A surface rich in carboxylates and amides is hard to bind, because every polar group taken out of water needs a new partner. The site considered here, on the UPF0111 protein PH0637 from Pyrococcus horikoshii, scatters such groups among a few nonpolar side chains across helices and loops. The binder is an antibody Fv.

Target sequence: MIKMQVWKKLFAKSPFKPLIRHAEVVVQTVETLEKALDSWARGDYENMKEYAKKVDDLEDIADKIKSELRDSITSKLLMPVQRTDILEYLHMQDKIADAAEDTAKWLLIKRNLDSIPNDIKDIILKMGKESIKAAKLVYEAIKQLDNVLESGFAEKEIKKEYKIIKQIEEVESKIDGLDSKLMEIVFTSELDWKDGLYILNIARTLSNISDKAKDTAERIRVLMNK

Starting Fv: VH: QVQLVQSGAEVKKPGASVKVSCETSGYTFTDYGISWVRQAPGHGLEWMGWISAYNGRTNYAQKLQGRVTMTTDTSTSTAYMELRSLRSDDTAVYYCARTSYLFGDWVRFDYWGQGTLVTVSS VL: DIQMTQSPSSVSASVGDRVTITCRASQGISSYLAWFQHKPGKAPKLLIYKASTLESGVPSRFSGSGSGTDFTLTISSLQPEDFATYYCQQYNTFPYTFGQGTRLEIK

The two are predicted to dock like this:
């Protein structure tokens, strides 16, 4: 793990570079979740379990990086942005990894998926792919924010930032539509209620990934207004 | 070229058992499932059950629960269907069909065996 | 179990005619429906999957439509080789049930 002095050196280069390092782990977490979801849907419980374990390990790493960054921010560190804004961004970005771990925990609960209709499995996978896309766009957004700073807040770079933020919002809206369709299927089908609760909780954790991605994008707007 | 080749026709007496084989080639056997479908003379197609070649999980039609066993042998890329306690209304052509696991092309019956006639008569 | 009901049970038609076969599911199956052609002495042949997607190598005169519970197979211009029995099948929920079949006879 990176020591506090390494974090302080990164903050001195740019207030956003340590956030980019945290985002890299968050992306690894959600990419691993995608592999768990693919294994889950094909009924490959053993590979799904291995990927779910790795999601848990990566979330622990992201949480540890968050704690180290929090400890490395002091009043003596000169930054062009407020420390509270950095910490609020970090909190939201870390919640993306938390939501990915929640999804992985729910996948582990059911070994046999034969009772789950194929239309439901397909919607869950689409939600997963879109949620992972949202998290990857957050990584692109924080990298672009560093470009905005380096350019001296050039209008061209600010426009690129807002385009990425809009893409995150569009993905979140698409996931809301998928969630509504899934809700309708679950409540209008003859699905067993335990299976229904299982599926709806997976969907909620996937929606939380995109919700936290959107919240993180809103924090980029705060960071950009300096 | 995907191929499913079934064992030959069989004549059985009531109360006996039959085991039909389905040898596959031209694809990765463990990536797919195998469904078994039968057609009695003068009747339509009847889905009997499914087996995963990946992990051996099965799902059987309720009507056949307790009388049917489906298995696979991954070393020979072969699926088997055994039907016990045969009755005259089990006289049918029995088909194996490949069933996709892949999302996007999910669970379509794209390739079929040639069929195996099983005749149950005293 | 989801019951699949086809209509009509048989139809007689001439070469060049437009033929429509319907299939109704006893409960919602979204678009998880396939159509098969079955000729005597041969294995069933997949025509359409996901309600409307044409399987590779199937002539474009075949088309499928519908979602939920009501589905349609259409042959736009009947050919002599289209004489067969046609089956719908739901594959959303185990067991993957078939319709009772529609026999198409060419005059």
């Amino acid at each position: 793990m990176i020591k506090m002095q390494v974090w302080k050196k990164l903050f001195a280069k740019s207030p956003f570079k340590p956030l980019i390092r945290h985002a890299e782990v968050v992306v690894q977490t959600v990419e691993t979740l995608e592999k768990a979801l693919d294994s889950w849907a094909r009924g490959d419980y053993e590979n799904m379990k291995e990927y779910a374990k790795k999601v848990d390990d990566l979330e622990d790493i992201a949480d540890k990086i968050k704690s180290e960054l929090r400890d490395s921010i002091t009043s003596k560190l000169l930054m062009p942005v407020q420390r509270t804004d950095i910490l609020e961004y970090l909190h939201m970005q870390d919640k993306i990894a938390d939501a990915a771990e929640d999804t992985a925990k729910w996948l582990l609960i059911k070994r046999n998926l034969d009772s789950i209709p194929n239309d439901i499995k397909d919607i869950i996978l689409k939600m997963g792919k879109e949620s992972i896309k949202a998290a990857k766009l957050v990584y692109e957004a924080i990298k672009q924010l560093d470009n905005v700073l380096e350019s001296g807040f050039a209008e061209k770079e600010i426009k690129k930032e807002y385009k990425i933020i809009k893409q995150i919002e569009e993905v979140e809206s698409k996931i809301d539509g998928l969630d509504s369709k899934l809700m309708e299927i679950v409540f209008t089908s003859e699905l067993d209620w335990k299976d229904g609760l299982y599926i709806l909780n997976i969907a909620r954790t996937l929606s939380n990934i995109s919700d936290k991605a959107k919240d993180t994008a809103e924090r980029i707007r705060v960071l950009m207004n300096k | 070229q995907v191929q499913l080749v079934q064992s030959g026709a069989e004549v059985k007496k009531p109360g006996a058992s039959v085991k039909v084989s389905c040898e596959t080639s031209g694809y990765t056997f463990t990536d797919y499932g195998i469904s078994w479908v039968r057609q009695a003379p003068g009747h339509g197609l009847e889905w009997m059950g499914w087996i995963s070649a990946y992990n051996g999980r099965t799902n059987y039609a309720q009507k056949l629960q307790g009388r049917v066993t489906m298995t696979t042998d991954t070393s020979t890329s072969t699926a088997y269907m055994e039907l016990r306690s045969l009755r005259s209304d089990d006289t049918a052509v029995y088909y194996c069909a490949r069933t996709s696991y892949l999302f996007g092309d999910w669970v379509r019956f794209d390739y079929w065996g040639q069929g195996t006639l099983v005749t149950v008569s005293s | 179990d989801i019951q699949m009901t086809q209509s009509p049970s048989s139809v007689s038609a001439s070469v060049g005619d437009r033929v429509t076969i319907t299939c109704r599911a006893s409960q919602g199956i979204s678009s998880y429906l396939a159509w098969f052609q079955h000729k005597p002495g041969k294995a069933p042949k997949l025509l359409i999957y996901k309600a409307s997607t044409l399987e590779s190598g199937v002539p474009s005169r075949f088309s499928g439509s519908g979602s939920g519970t009501d589905f349609t197979l259409t042959i736009s211009s009947l050919q002599p080789e289209d004489f067969a029995t046609y089956y719908c099948q739901q594959y959303n929920t185990f067991p993957y049930t078939f319709g009772q079949g529609t026999r198409l006879e060419i005059k």

Binder residues carry H: for the heavy chain or L: for the light chain, and unprefixed residues belong to the target. Numbering runs sequentially along each chain and follows no antibody scheme. Every structure here, like every gain, loss or neutral result, is a computational estimate rather than a measurement.

In the starting model, the light-chain loops gather around target Asn118, Asp119 and Asp122. CDR-H3 lays aromatic side chains against Ala41, Asn118, Lys121 and Leu125, while CDR-H2 hydrogen-bonds to Gly43, Asp44 and Asn112.

In trial 1, the variant with H:p.Arg57Gln and L:p.Asn92Gln is predicted to bind the target far worse than the starting design. Originally, H:Arg57 in CDR-H2 rests against target Asn112 and hydrogen-bonds to it. L:Asn92 in CDR-L3 bonds to the backbones of Asn118 and Asp119 and to the Asp119 side chain. Glutamine keeps the amide but adds a methylene, which may put that network out of register, and the heavy-chain edit removes a positive charge. The variant cannot be placed reliably on the target, so its contacts are unknown, and neither edit can be blamed alone. The starting design remains the current lead.

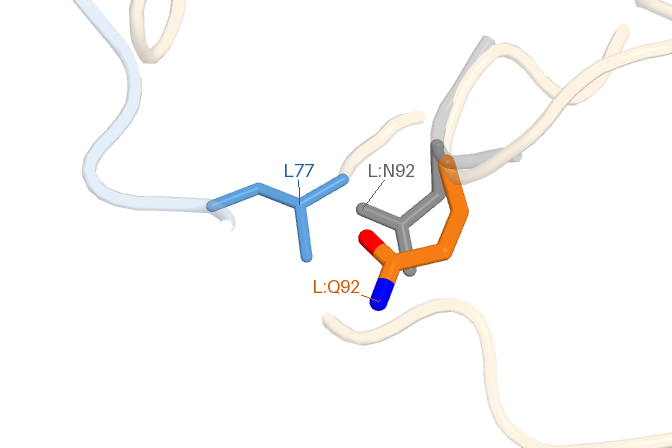
L:p.Asn92Gln with the old binder laid onto the new pose, showing the old side chain in gray, the new one in orange and target Leu77 in blue. Each close-up shows one of several predicted models, with close polar atoms joined by dashes; some don't hold up in repeat predictions, and the text doesn't count them.

In trial 2, the likely effect of H:p.Trp106Tyr with L:p.Tyr96Asn is that binding gets much weaker. In the current lead, H:Trp106 in CDR-H3 lies against target Asn118 and Lys121, and L:Tyr96 in CDR-L3 hydrogen-bonds to Asn118. Both replacements are smaller and could leave Asn118 poorly enclosed, although the new complex is too uncertain to confirm this. Both edits are dropped.

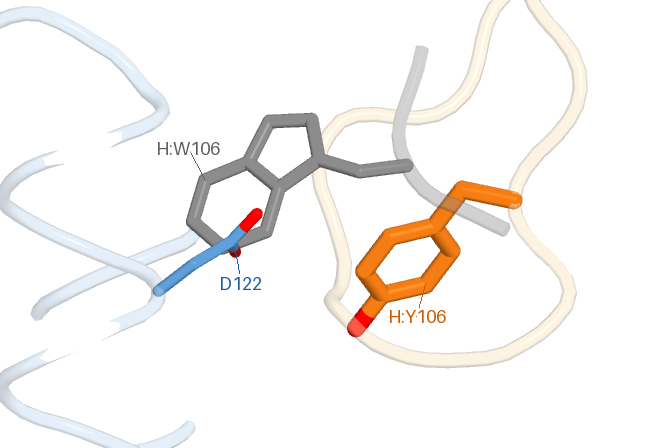
H:p.Trp106Tyr and target Asp122, with the old binder superimposed on the new pose.

In trial 3, H:p.Phe103Pro with H:p.Val107Glu, both in CDR-H3, is computed to be binding-neutral. H:Phe103 covers target Ala41 and Leu125. The smaller proline keeps only Leu125, but H:Trp106 takes up contact with Ala41, which may compensate. H:Glu107 only grazes Asn118, as the valine does. The current lead is unchanged.

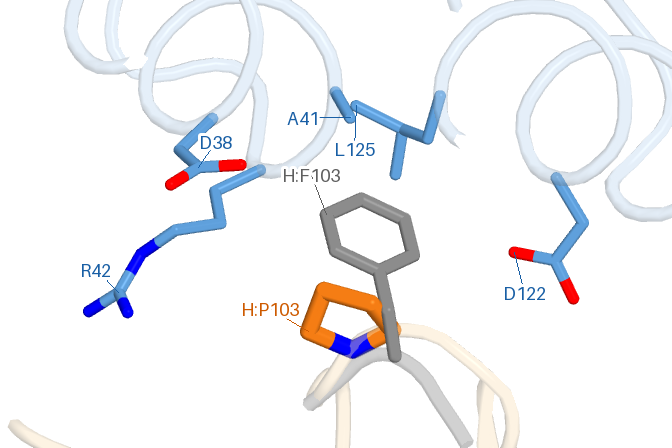
H:p.Phe103Pro among target Asp38, Ala41, Arg42, Asp122 and Leu125.

With H:p.Leu102Glu and H:p.Phe103Pro in trial 4, the predicted affinity for the target rises slightly. H:Leu102 in CDR-H3 hardly reaches target Arg42, whereas glutamate forms a salt bridge with it. Proline again sits on Leu125 and leaves Ala41 to H:Trp106. The H:Gly104 backbone gains a hydrogen bond to Asp122, while H:Arg57 loses its packing against Asn112. Comparison with trial 3 suggests that the charge pair helps, though that variant also differs at H:107. This design becomes the current lead.

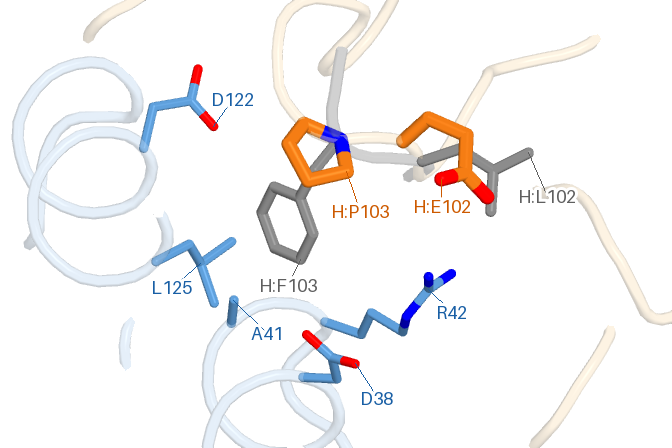
H:p.Leu102Glu and H:p.Phe103Pro with target Ala41, Arg42, Asp122 and Leu125.

Introduced together in trial 5, H:p.Glu102Leu, L:p.Gly28Ser, L:p.Phe94Tyr and L:p.Tyr96Trp give a modelled affinity that is improved. Restoring leucine gives up the salt bridge to target Arg42, so that pair appears dispensable. In CDR-L3, L:Tyr94 settles against Asp114, which phenylalanine only brushes in the current lead; a hydroxyl-bearing ring may suit this acidic neighbour better. At L:96, the outgoing tyrosine and incoming tryptophan both have marginal contact with Asn118, and neither residue at L:28 in CDR-L1 engages the target steadily. No single edit can take the credit, and all four pass into the current lead.

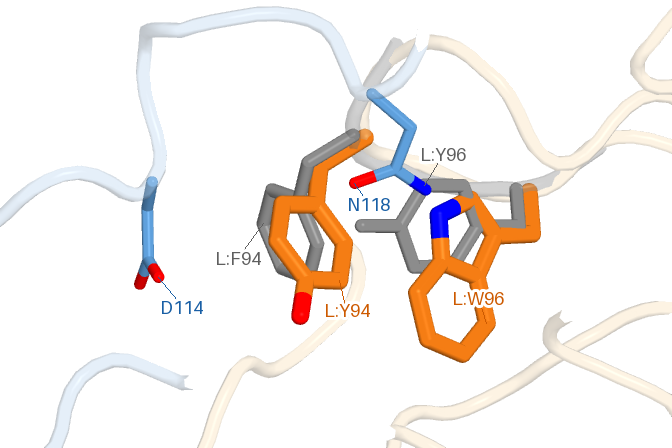
L:p.Phe94Tyr and L:p.Tyr96Trp with target Asp114 and Asn118.

In trial 6, the L:p.Ser28Tyr variant is expected to bind the target worse. Serine has no lasting contact here, and tyrosine just skims target Asp119, while nearby L:Ser30 loses its hydrogen bond to that aspartate. The bulky ring plausibly disturbs how CDR-L1 meets the carboxylate. New packing of H:Arg57 on Asn112 and H:Trp106 on Arg42 apparently fails to compensate, and serine stays.

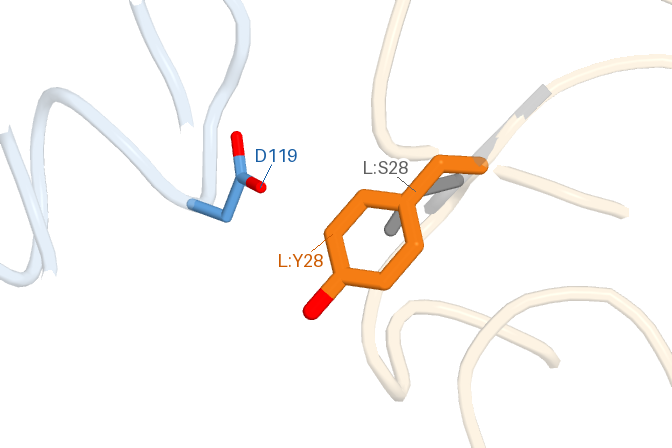
L:p.Ser28Tyr beside target Asp119.

In trial 7, the likely effect of L:p.Ser31Asp, L:p.Thr93Tyr and L:p.Trp96Tyr is that binding gets neither stronger nor weaker. In CDR-L3, L:Tyr93 lies against target Pro117, which threonine scarcely meets, and L:Tyr96 replaces the faint tryptophan contact with a hydrogen bond to Asn118. Position L:31 in CDR-L1 has no steady partner either way. The contacts look richer and do not explain the flat result. None of the edits is kept.

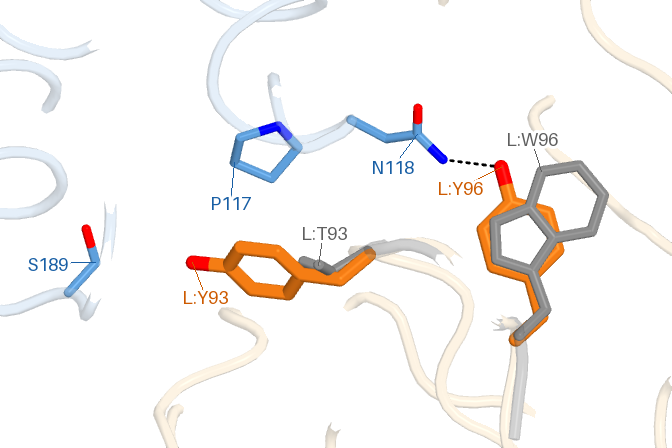
L:p.Thr93Tyr and L:p.Trp96Tyr with target Pro117, Asn118 and Ser189.

In trial 8, the CDR-L1 pair L:p.Gln27Lys and L:p.Ser28Arg is predicted to be binding-neutral. Lysine turns a glancing contact with target Glu190 into packing and a salt bridge, while arginine, like serine, finds no stable partner. H:Pro103 also gains contact with Asn118 and Lys121. A charge pair at the rim may repay little more than its cost in lost hydration. The current lead stands.

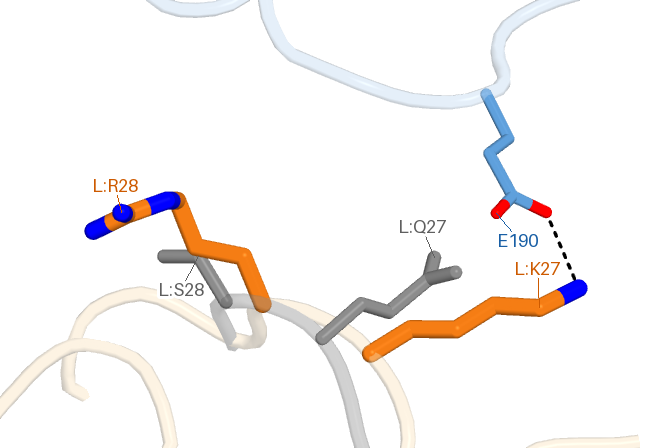
L:p.Gln27Lys and L:p.Ser28Arg with target Glu190.

With H:p.Asp105Asn and L:p.Trp96Tyr in trial 9, the computed affinity stays about where it was. Position H:105 in CDR-H3 makes no persistent contact, charged or neutral. L:Tyr96 again hydrogen-bonds to target Asn118, perhaps only offsetting whatever the larger indole contributes to the shape of the loop. Neither edit is retained.

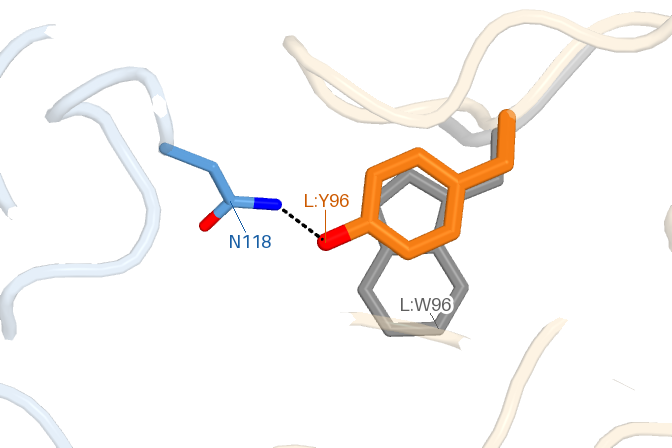
L:p.Trp96Tyr beside target Asn118.

Introduced in trial 10, H:p.Asp31Glu, L:p.Ser31Arg and L:p.Trp96Tyr give a predicted affinity that is compromised. The tyrosine bond to target Asn118 returns, while H:31 in CDR-H1 and L:31 lack steady contacts before and after. Since L:Tyr96 also appears in neutral variants, suspicion falls on the other two edits, but the contacts offer no mechanism. The set is discarded.

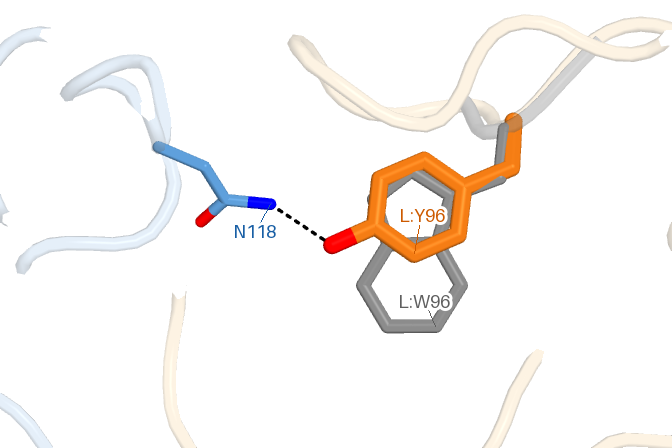
Target Asn118 and the edit L:p.Trp96Tyr.

In trial 11, the variant with H:p.Thr30Asp, L:p.Ser31Asp and L:p.Thr93Tyr is predicted to bind the target slightly better. Tyrosine again replaces a marginal threonine contact by resting on target Pro117, and aromatic faces generally pair well with proline rings. Neither H:30 in CDR-H1 nor L:31 holds the target before or after editing. Trial 7 shares both light-chain edits, so the difference could come from adding H:Asp30 or keeping L:Trp96. All three edits enter the current lead.

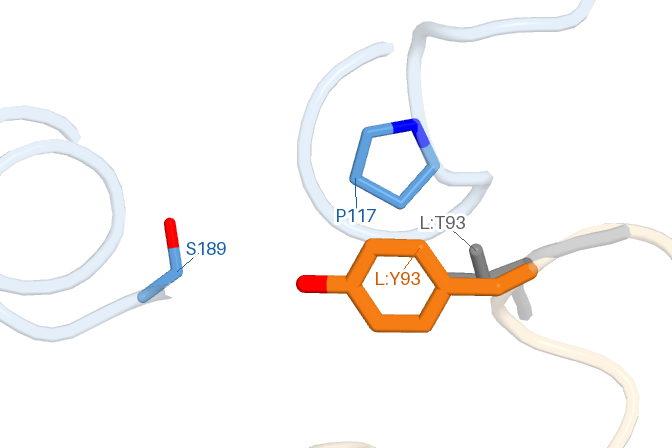
L:p.Thr93Tyr with target Pro117 and Ser189.

In trial 12, the likely effect of H:p.Gly56Lys, L:p.Ser28Arg and L:p.Trp96Tyr is that binding remains much the same. The new cations in CDR-H2 and CDR-L1 find no regular partner, just like the residues they replace. L:Tyr96 recovers its bond to target Asn118 with no net benefit to the variant. The current lead is kept.

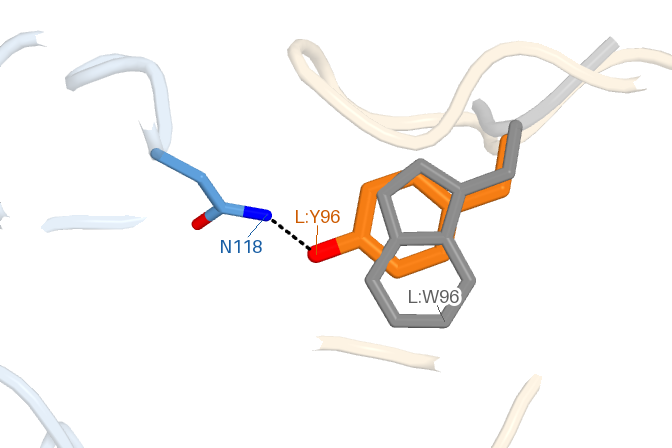
L:p.Trp96Tyr shown with target Asn118.

In trial 13, the combination of H:p.Asp30Thr, H:p.Tyr54Trp and L:p.Trp96Tyr is a slight loss for modelled binding. H:Tyr54 in CDR-H2 both leans on target Asp44 and hydrogen-bonds to it, whereas tryptophan keeps only the packing. H:30 stays without a steady contact, and L:Tyr96 bonds to Asn118. Losing the hydroxyl at the carboxylate is a plausible cause, though it is not isolated. These edits are set aside.

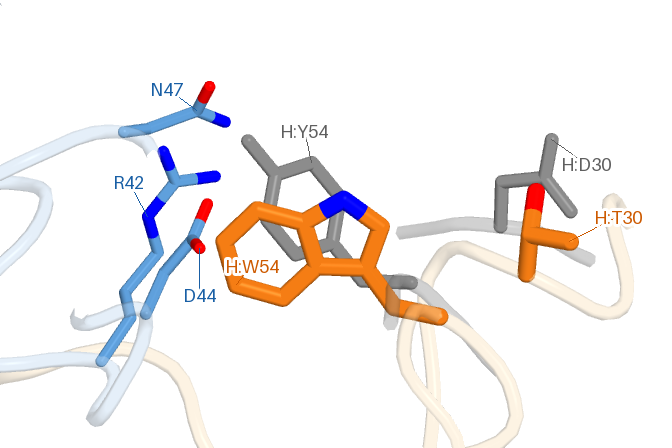
H:p.Tyr54Trp and H:p.Asp30Thr with target Arg42, Asp44 and Asn47.

With H:p.Asp30Thr, L:p.Tyr93Trp and L:p.Trp96Tyr in trial 14, the expected affinity holds roughly level. L:Trp93 keeps target Pro117 and extends to Ser189 and Leu191. L:Tyr96 bonds to Asn118, and H:30 remains unengaged. The wider coverage may add little, or the accompanying edits may mask it. The current lead is not replaced.

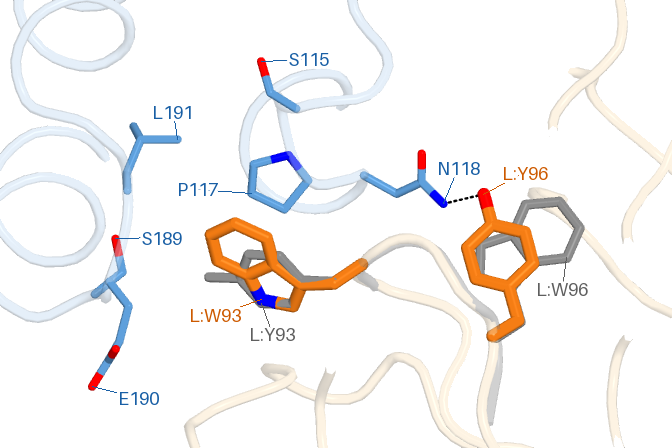
L:p.Tyr93Trp and L:p.Trp96Tyr with target Pro117, Asn118, Ser189 and Leu191.

The best design overall comes from trial 11 and is predicted to bind far better than the start, with a confidently modelled interface. It carries H:p.Thr30Asp, H:p.Phe103Pro, L:p.Gly28Ser, L:p.Ser31Asp, L:p.Thr93Tyr, L:p.Phe94Tyr and L:p.Tyr96Trp.

Final Fv: VH: QVQLVQSGAEVKKPGASVKVSCETSGYTFDDYGISWVRQAPGHGLEWMGWISAYNGRTNYAQKLQGRVTMTTDTSTSTAYMELRSLRSDDTAVYYCARTSYLPGDWVRFDYWGQGTLVTVSS VL: DIQMTQSPSSVSASVGDRVTITCRASQSISDYLAWFQHKPGKAPKLLIYKASTLESGVPSRFSGSGSGTDFTLTISSLQPEDFATYYCQQYNYYPWTFGQGTRLEIK

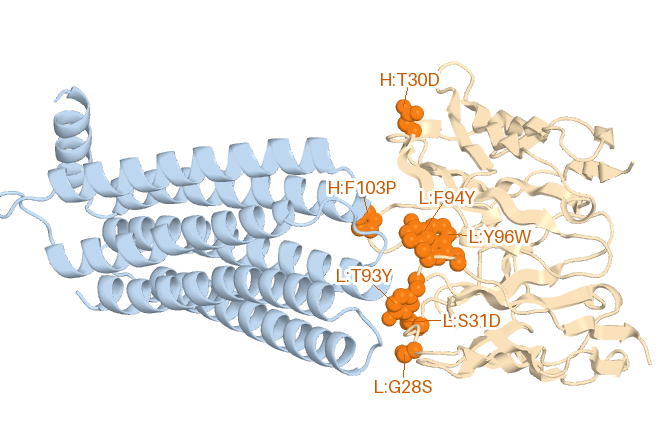
The whole final complex, with the target in pale blue, the binder in pale orange and side chains that differ from the start as orange spheres.

The predictions favor a binder that satisfies target Asn118, Asp119 and Asp122 with closely fitted hydrogen bonds. These come from the short polar side chains of L:Asn92 and L:Ser30, the aromatic donors L:Tyr32 and H:Trp106, and the backbones of L:Tyr91 and H:Gly104. Around that centre, the favored design sets a compact H:Pro103 on Leu125, an aromatic ring at L:93 on Pro117, and H:Tyr101 and H:Leu102 along Arg42. It offers Asp44 the hydroxyl of H:Tyr54, and meets Asp114 with the ring of L:Tyr94, the amide of H:Asn59 and the charge of H:Arg57.

The predictions also lean toward keeping L:Trp96, since no variant restoring tyrosine comes out ahead despite its hydrogen bond. They give no reward for added positive charges at the periphery and disfavor tyrosine at L:28. With the caution due to combined edits, they argue against lengthening L:Asn92 while neutralizing H:Arg57, shrinking the aromatics at H:106 and L:96 together, or removing the hydroxyl at H:54.